# Reading a minibinder interface with cytochrome c

Target, cytochrome c from Vibrionaceae: MKNKLYLLGLLLPCFAWANNSSTIIESRQQAFSNIEQQLEKAEDTLDGKETNWSELTAIATKLQSASETLKHSFPEGSQTGSKASEKIWQDPEQFQQLMTKMDQGFIELYQASEQQNPSMAEEAIDSAQDTCRSCHRNYRSRW

Starting binder, 83 residues: SDEEWDFIDRLFNKRQAHRRAIRAILKSPSPSREELERAIAQARREFEQMAREVAGNPELLAVVRAQLEWLEKKAAKARARLQ

A model of the two together, with the target as the first chain:
């Protein structure tokens, strides 16, 4: 399990959850890892000489899929043995609002790619990244 | 702690500033390899300095080292795109 700590350093959280939900914990960890990877690819796409808009659309689609997985990945009883803050389950509406805001950023990235609008895409990526850092800071019981 | 998260926020802001500086060079009308290498070197120096700031904190040090790895990948891609 050698690089999981390094992924924590990439500005997005690596959530680890255990208990009777070990498969769900692995699924949400993979979804967060996919989000980190796809956001970096989206940045690279925008930072090139030319933007590959069809690649950006594929990235945004993968981001929305990962977001859908995450919306259903925090059932009751899935905290134990994980770094997730119990606040997720004590005030689930607030946590889910943050997940919805992240998903909105991915939807906006998809829209930006269809419009071939680089400024809109940059703003969508920035918003999604800010939301991910906010989630990590507020809902992880440690790093 | 709030201090550790403040450091992470500052690190992210520096990463994005360096990313944008490299992008601006690549998108200029006459991209210069010399300017690109200076921007990469400046980013590396800043991340190395930040690593020294947190040398006694292994978790923050790992976060900074991840940015150095990101920078080297970014640099390789940027050099290739000048072709």
């Amino acid at each position: 399990m050698k690089n999981k700590l390094y992924l924590l350093g990439l500005l997005l959280p690596c959530f680890a959850w255990a208990n009777n939900s070990s498969t769900i914990i692995e699924s949400r960890q993979q979804a967060f890892s996919n989000i980190e990877q796809q956001l970096e690819k989206a940045e690279d796409t925008l930072d090139g000489k030319e933007t590959n808009w069809s690649e950006l659309t594929a990235i945004a689609t993968k981001l929305q899929s990962a977001s859908e997985t995450l919306k259903h990945s925090f059932p009751e009883g899935s905290q134990t043995g994980s770094k997730a803050s119990e606040k997720i389950w004590q005030d689930p509406e607030q946590f889910q609002q943050l997940m919805t805001k992240m998903d909105q950023g991915f939807i906006e990235l998809y829209q930006a790619s269809e419009q071939q609008n680089p400024s809109m895409a940059e703003e969508a990526i920035d918003s999604a990244q800010d939301t991910c850092r906010s989630c990590h800071r507020n809902y992880r019981s440690r790093w | 702690s709030d201090e550790e998260w403040d450091f992470i926020d500052r690190l992210f802001n520096k990463r994005q500033a360096h990313r944008r500086a490299i992008r601006a060079i690549l998108k200029s009308p006459s991209p210069s390899r010399e300017e690109l290498e200076r921007a990469i070197a400046q980013a590396r120096r800043e991340f190395e300095q930040m690593a020294r700031e947190v040398a006694g904190n292994p978790e923050l040090l790992a976060v900074v080292r991840a940015q150095l790895e990101w920078l080297e990948k970014k640099a390789a891609k940027a050099r290739a795109r000048l072709q």

The target site has an acidic region, including helical Glu43, Glu122 and Asp126, beside a loop spanning Leu46 to Gly48. It also has a basic patch around Arg133 and Arg137. The binder initially meets this surface with its first and third helices.

All structures and binding effects here, however reasonable they look, are computed rather than measured. Each mutant is made from, and compared with, the incumbent, meaning the best design so far. Substitutions always refer to the binder.

## The middle of the first helix

Problem: What follows from p.Asp9Leu with p.Arg19Leu, both in the first helix?

Solution: The mutant ranks far lower. In the incumbent, binder Asp9 forms salt bridges with target Arg133 and Arg137, and binder Arg19 with target Asp47 and Glu122. The mutant cannot be placed reliably, so its contacts are unknown. Leucine plausibly suits such charged surroundings poorly, but neither substitution is isolated.

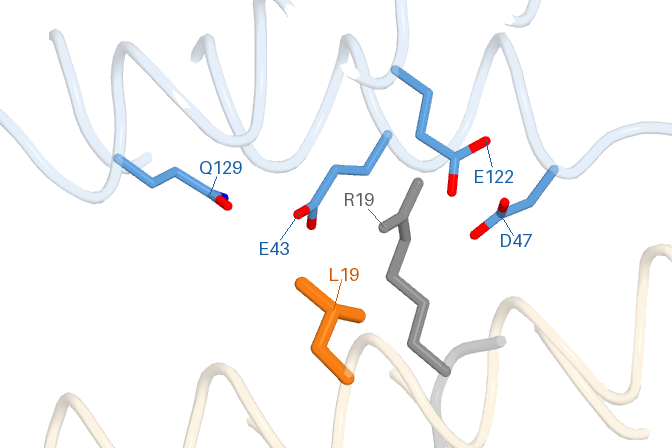
The p.Arg19Leu site, with the old side chain gray, the new one orange, and target Glu43, Asp47, Glu122 and Gln129 blue. Each close-up shows one of several predicted models, with close polar atoms joined by dashes; a bond that most other predictions lack is treated as absent in the text.

Problem: How does p.Gln16Ala fare alongside p.Val63Leu in the third helix?

Solution: The modelled interface deteriorates. Alanine cannot keep the hydrogen bond from binder Gln16 to target Glu43, a possible cause. Binder position 63 makes no lasting target contact with either side chain, though an effect within the binder remains possible.

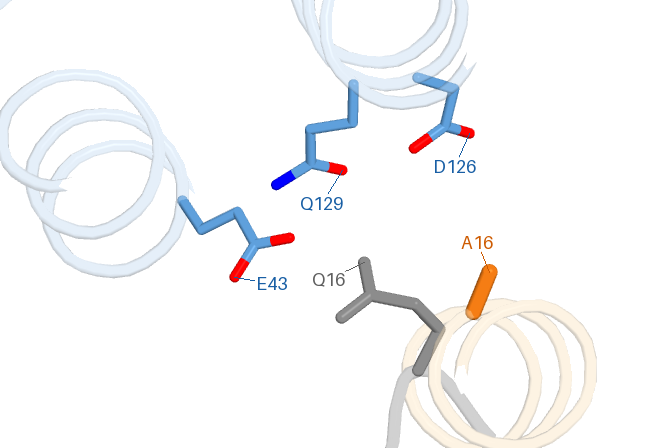
The p.Gln16Ala site with target Glu43, Asp126 and Gln129.

Problem: What does p.Phe12Asp do by itself?

Solution: It is predicted to diminish binding. Binder Phe12 rests against target Gln129 and Arg133, whereas aspartate touches only Arg133 and forms no salt bridge. Nonpolar bulk appears more useful here than an opposite charge.

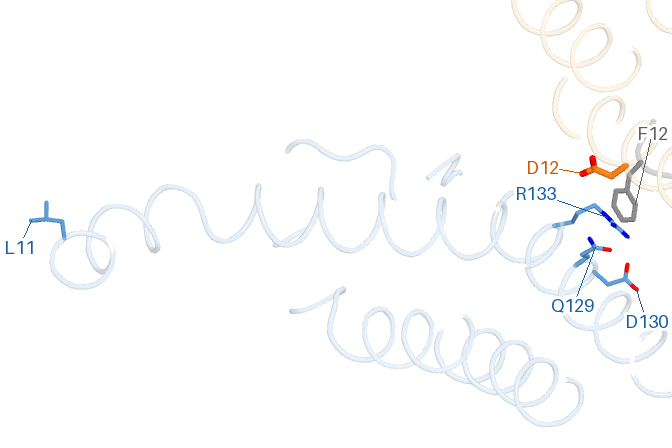
The p.Phe12Asp site with target Gln129, Asp130 and Arg133.

Problem: Where does p.Arg19Asn rank?

Solution: It ranks higher and becomes the incumbent. Binder position 19 trades salt bridges with target Asp47 and Glu122 for a hydrogen bond to Glu43. The binder shifts, and its Gln16 leaves target Glu43 to bond with Asp130 and the Asp126 backbone. That rearrangement may outweigh the lost charge pairs.

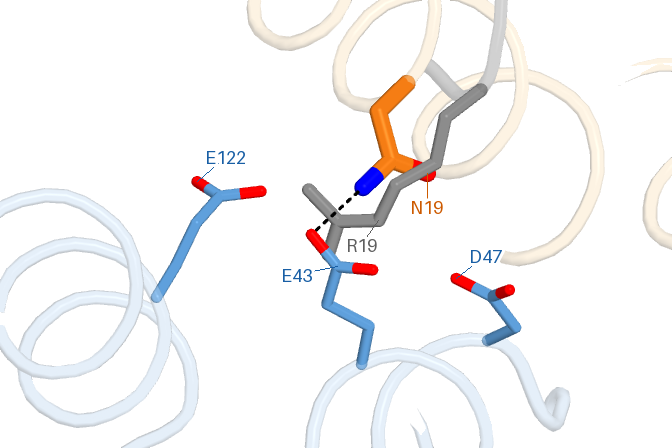
The p.Arg19Asn site with target Glu43, Asp47 and Glu122.

Problem: What happens when the reversal p.Asn19Arg accompanies p.Arg81Pro, in the binder's terminal loop?

Solution: The modelled interface improves, and both carry forward. Binder Arg19 pairs with target Glu43, Asp47 and Glu122 as the pose shifts again. Binder Pro81 only grazes target Lys49, where arginine contacts Asp44, Asp47 and Gly48. Proline is now the sole difference from the start, so it accounts for the advantage over that design, although its contacts do not explain why.

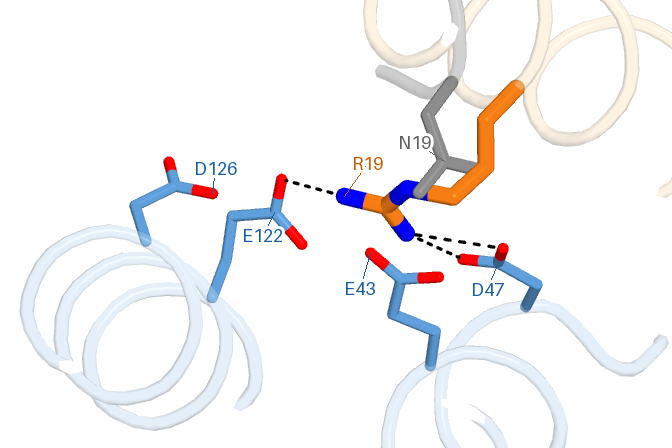
The p.Asn19Arg site with target Glu43, Asp47, Glu122 and Asp126.

## The basic patch and its border

Problem: What is the effect of p.Trp5Asp with p.Phe12Lys, early in the first helix?

Solution: The mutant is far inferior by the score. Binder Trp5 lies against target His136, Arg137 and Trp143, while aspartate holds no stable contact. Binder Lys12 pairs with target Glu36 instead of covering Gln129 and Arg133. The binder moves, and its Asp2 and Asp9 each lose a salt bridge. Together, the aromatic rings probably help seat this end of the helix.

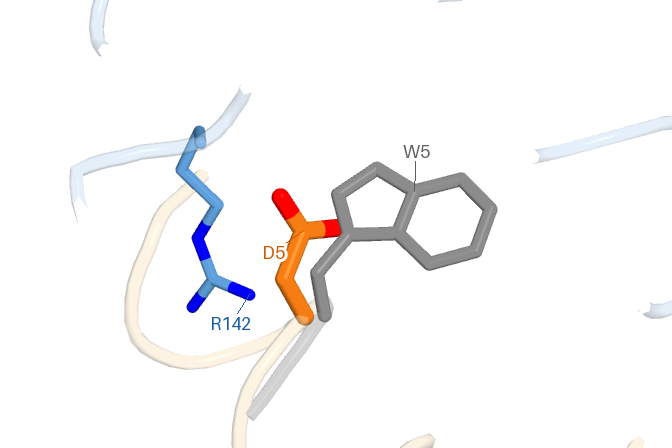
The p.Trp5Asp site with target Arg142, the old binder overlaid on the new pose.

Problem: How do p.Phe12Met and p.Gln16Arg compare with the incumbent?

Solution: The ranking is essentially unchanged, so neither is kept. Binder Met12 retains contact with target Arg133 but not Gln129. Binder Arg16 replaces hydrogen bonds to target Glu43 and Gln129 with salt bridges to Asp126 and Asp130, yet sits near the positive Arg133. Gains and costs may cancel.

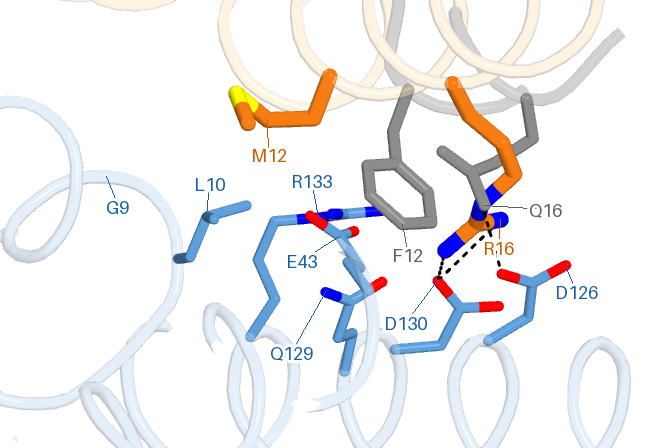
The p.Gln16Arg and p.Phe12Met sites with target Glu43, Asp126, Gln129, Asp130 and Arg133.

## The target loop and neighboring helices

Problem: How does p.Lys27Trp, at the far end of the first helix, affect the design?

Solution: The mutant ranks lower. Binder Lys27 hydrogen-bonds to the backbones of target Leu46 and Gly48; tryptophan keeps the Gly48 bond and reaches Pro118. Other contacts rearrange, with binder Arg19 exchanging its salt bridge to target Asp47 for one to Asp126. Among these neighbors, the ring seems to gain too little to repay the disturbance.

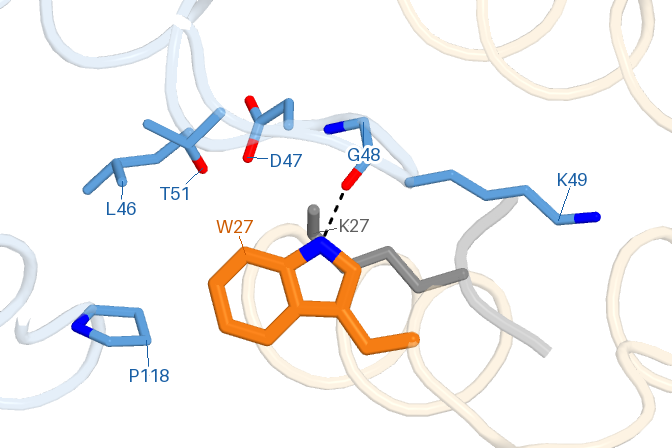
The p.Lys27Trp site with target Leu46, Asp47, Gly48 and Pro118.

Problem: What comes of p.Asp6Glu with p.Gln16Asn, both in the first helix?

Solution: The pair is predicted to diminish binding. Binder position 6 loses its salt bridge to target Arg137, and binder Asn16 merely brushes target Glu43 and Gln129, to which glutamine hydrogen-bonds. Both substitutions preserve the functional group, suggesting that length matters at one or both positions.

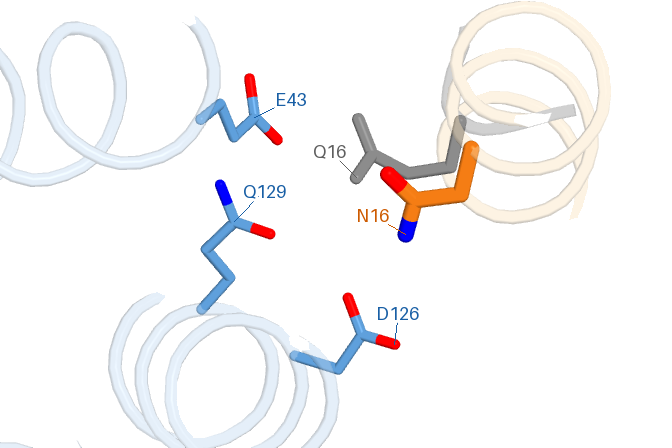
The p.Gln16Asn site with target Glu43, Asp126 and Gln129.

Problem: Where does p.Lys27His place the design?

Solution: It ranks about level, and the incumbent stays. Histidine keeps the backbone hydrogen bond to target Gly48 but loses that to Leu46, which therefore seems dispensable here.

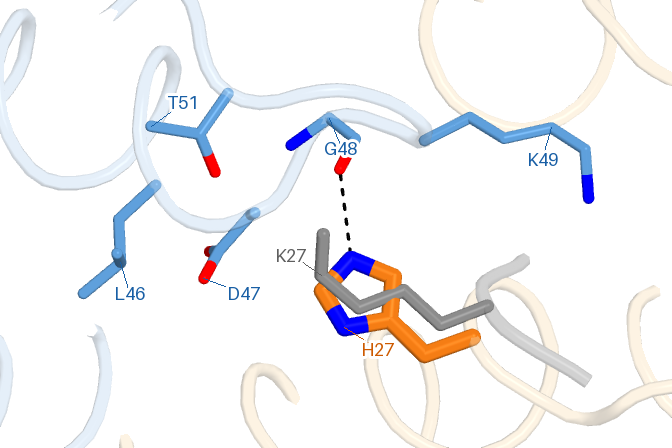
The p.Lys27His site with target Leu46, Asp47 and Gly48.

Problem: What results from combining p.Lys27Trp with p.Arg23Asn, one helical turn away?

Solution: The combination is predicted to boost binding and becomes the incumbent. Binder position 23 gives up salt bridges to target Asp47 and Glu122 for a hydrogen bond to Glu122. In a shifted pose, binder Trp27 spreads across target Leu46, Asp47, Gly48, Pro118 and Glu122, while binder Gln16 turns from target Glu43 to Asp126 and Asp130.

Since tryptophan alone ranks lower, its value depends on Asn23. The shorter neighbor plausibly lets the ring settle between loop and helix.

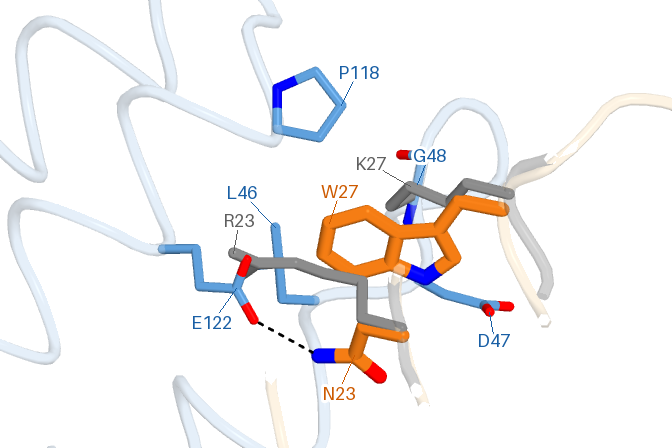
The p.Lys27Trp and p.Arg23Asn sites with target Leu46, Asp47, Gly48, Pro118 and Glu122, the old binder overlaid on the new pose.

Problem: How does p.Ile8Phe, in the first helix, fare with p.Trp27Lys?

Solution: The modelled interface deteriorates. Binder Phe8 leans on target Arg133, which isoleucine scarcely reaches. Binder Lys27 offers only a backbone hydrogen bond to target Leu46, and the pose shifts. Losing the broad tryptophan contact is a likely cost.

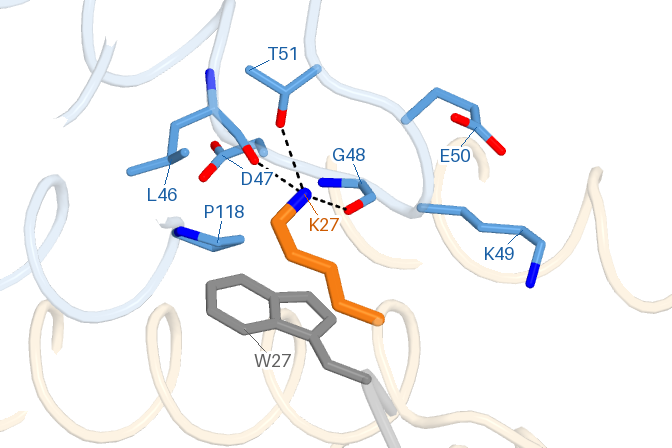
The p.Trp27Lys site with target Leu46, Asp47, Gly48 and Pro118.

## The charged flanks

Problem: What follows from p.Ile8His with p.Lys77Arg in the third helix?

Solution: The mutant is inferior by the score. Both original side chains make only glancing contact. Binder His8 adds a backbone-mediated hydrogen bond with target Arg133, and binder Arg77 a salt bridge with target Asp47. These added contacts leave the decline unexplained.

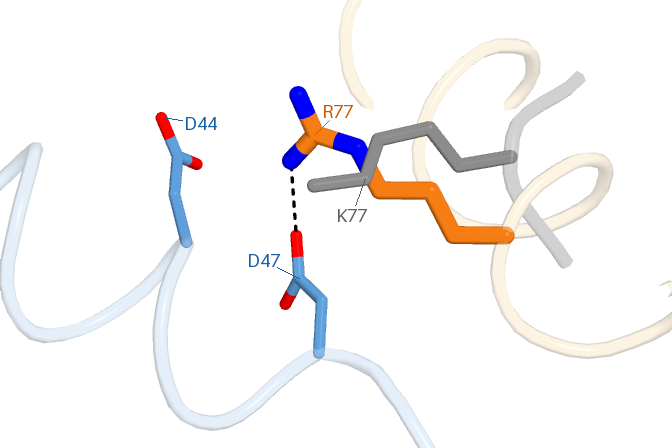
The p.Lys77Arg site with target Asp44 and Asp47.

Problem: What does p.Ile8Phe do together with p.Arg20Met, midway along the first helix?

Solution: The mutant ranks lower. Binder Phe8 again meets target Arg133. Binder Met20 still touches target Glu122 but lacks arginine's salt bridges to Glu122 and Asp126, suggesting that this acidic spot favors a positive charge.

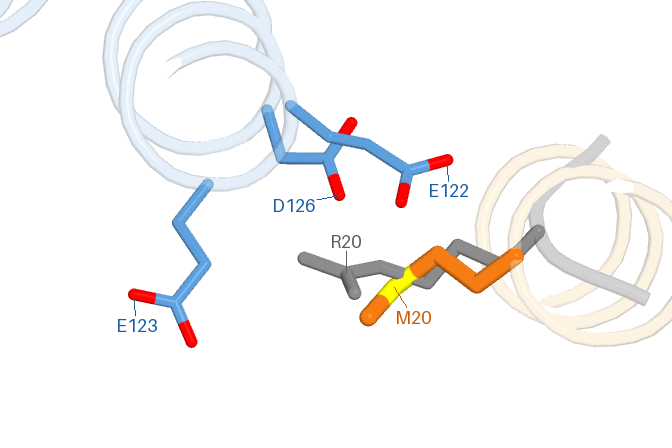
The p.Arg20Met site with target Glu122, Glu123 and Asp126.

Problem: How does p.Ile8Phe behave alone?

Solution: Predicted binding is about the same, and Ile8 stays. Binder Phe8 and Asn13 both gain contact with target Arg133, to no evident benefit. This neutrality points to p.Trp27Lys and p.Arg20Met as the costly substitutions in the earlier Phe8 mutants.

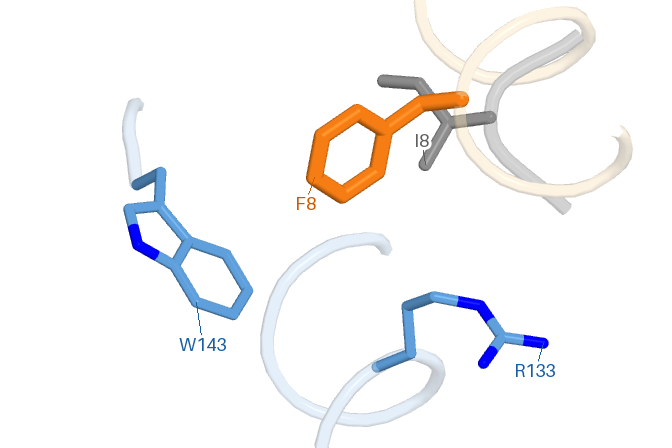
The p.Ile8Phe site with target Arg133 and Trp143.

Problem: What is the effect of p.Asp2Lys at the start of the first helix?

Solution: The ranking hardly moves, and the incumbent remains. Binder Asp2 forms a salt bridge with target Arg137, which lysine only skims. New hydrogen bonds, from binder Trp5 to target Arg137 and binder Asn13 to target Arg133, may compensate, or a charge pair at a helix tip may simply contribute little.

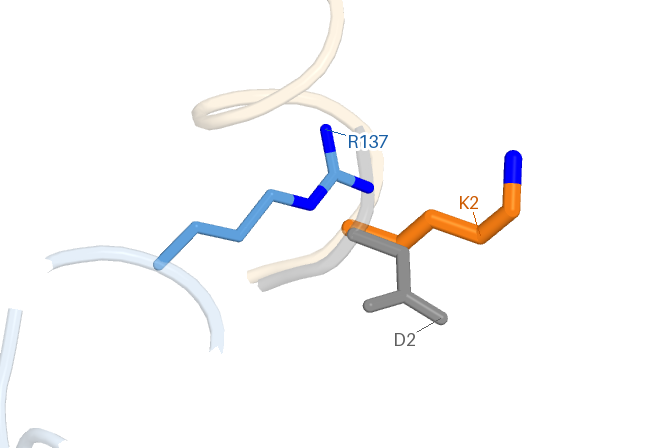
The p.Asp2Lys site with target Arg137.

## The whole interface

The best design carries p.Arg23Asn, p.Lys27Trp and p.Arg81Pro. It ranks far higher than the start, and its interface is predicted with confidence.

Its sequence: SDEEWDFIDRLFNKRQAHRRAINAILWSPSPSREELERAIAQARREFEQMAREVAGNPELLAVVRAQLEWLEKKAAKARAPLQ

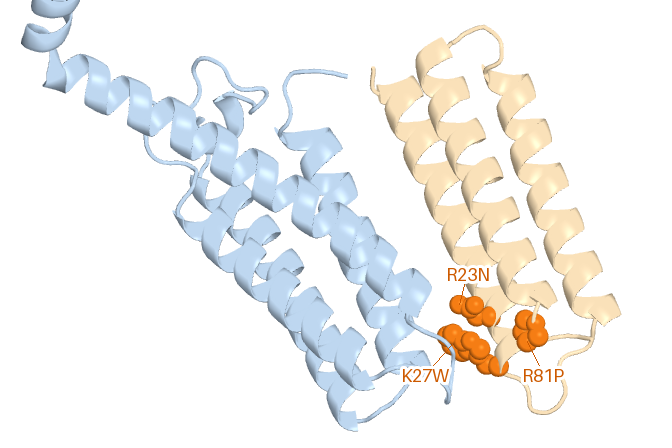
The final complex, target pale blue and binder pale orange, with side chains that differ from the start as orange spheres.

The predictions favor a binder whose first helix carries the interface, with a tryptophan near each end. At the target's basic patch, they favor binder Trp5 against His136 and Arg137, a sizeable nonpolar residue at position 12 against Arg133, and aspartates at positions 6 and 9 to complement the arginines.

Across the acidic region, they favor binder Gln16 for its hydrogen-bonding reach, Arg20 for its charge, and arginine or asparagine at position 19. Binder Trp27 suits the surface between the target loop and Pro118 when paired with the shorter Asn23. Binder Pro81 is favored without a clear contact explanation, while positions 2 and 8 tolerate some change.

The predictions disfavor leucines at binder positions 9 and 19 together, charged replacements for the Trp5 and Phe12 pair, methionine at position 20, and Trp27 beside Arg23. Mutants that shorten Gln16 also rank lower, though each carries another substitution.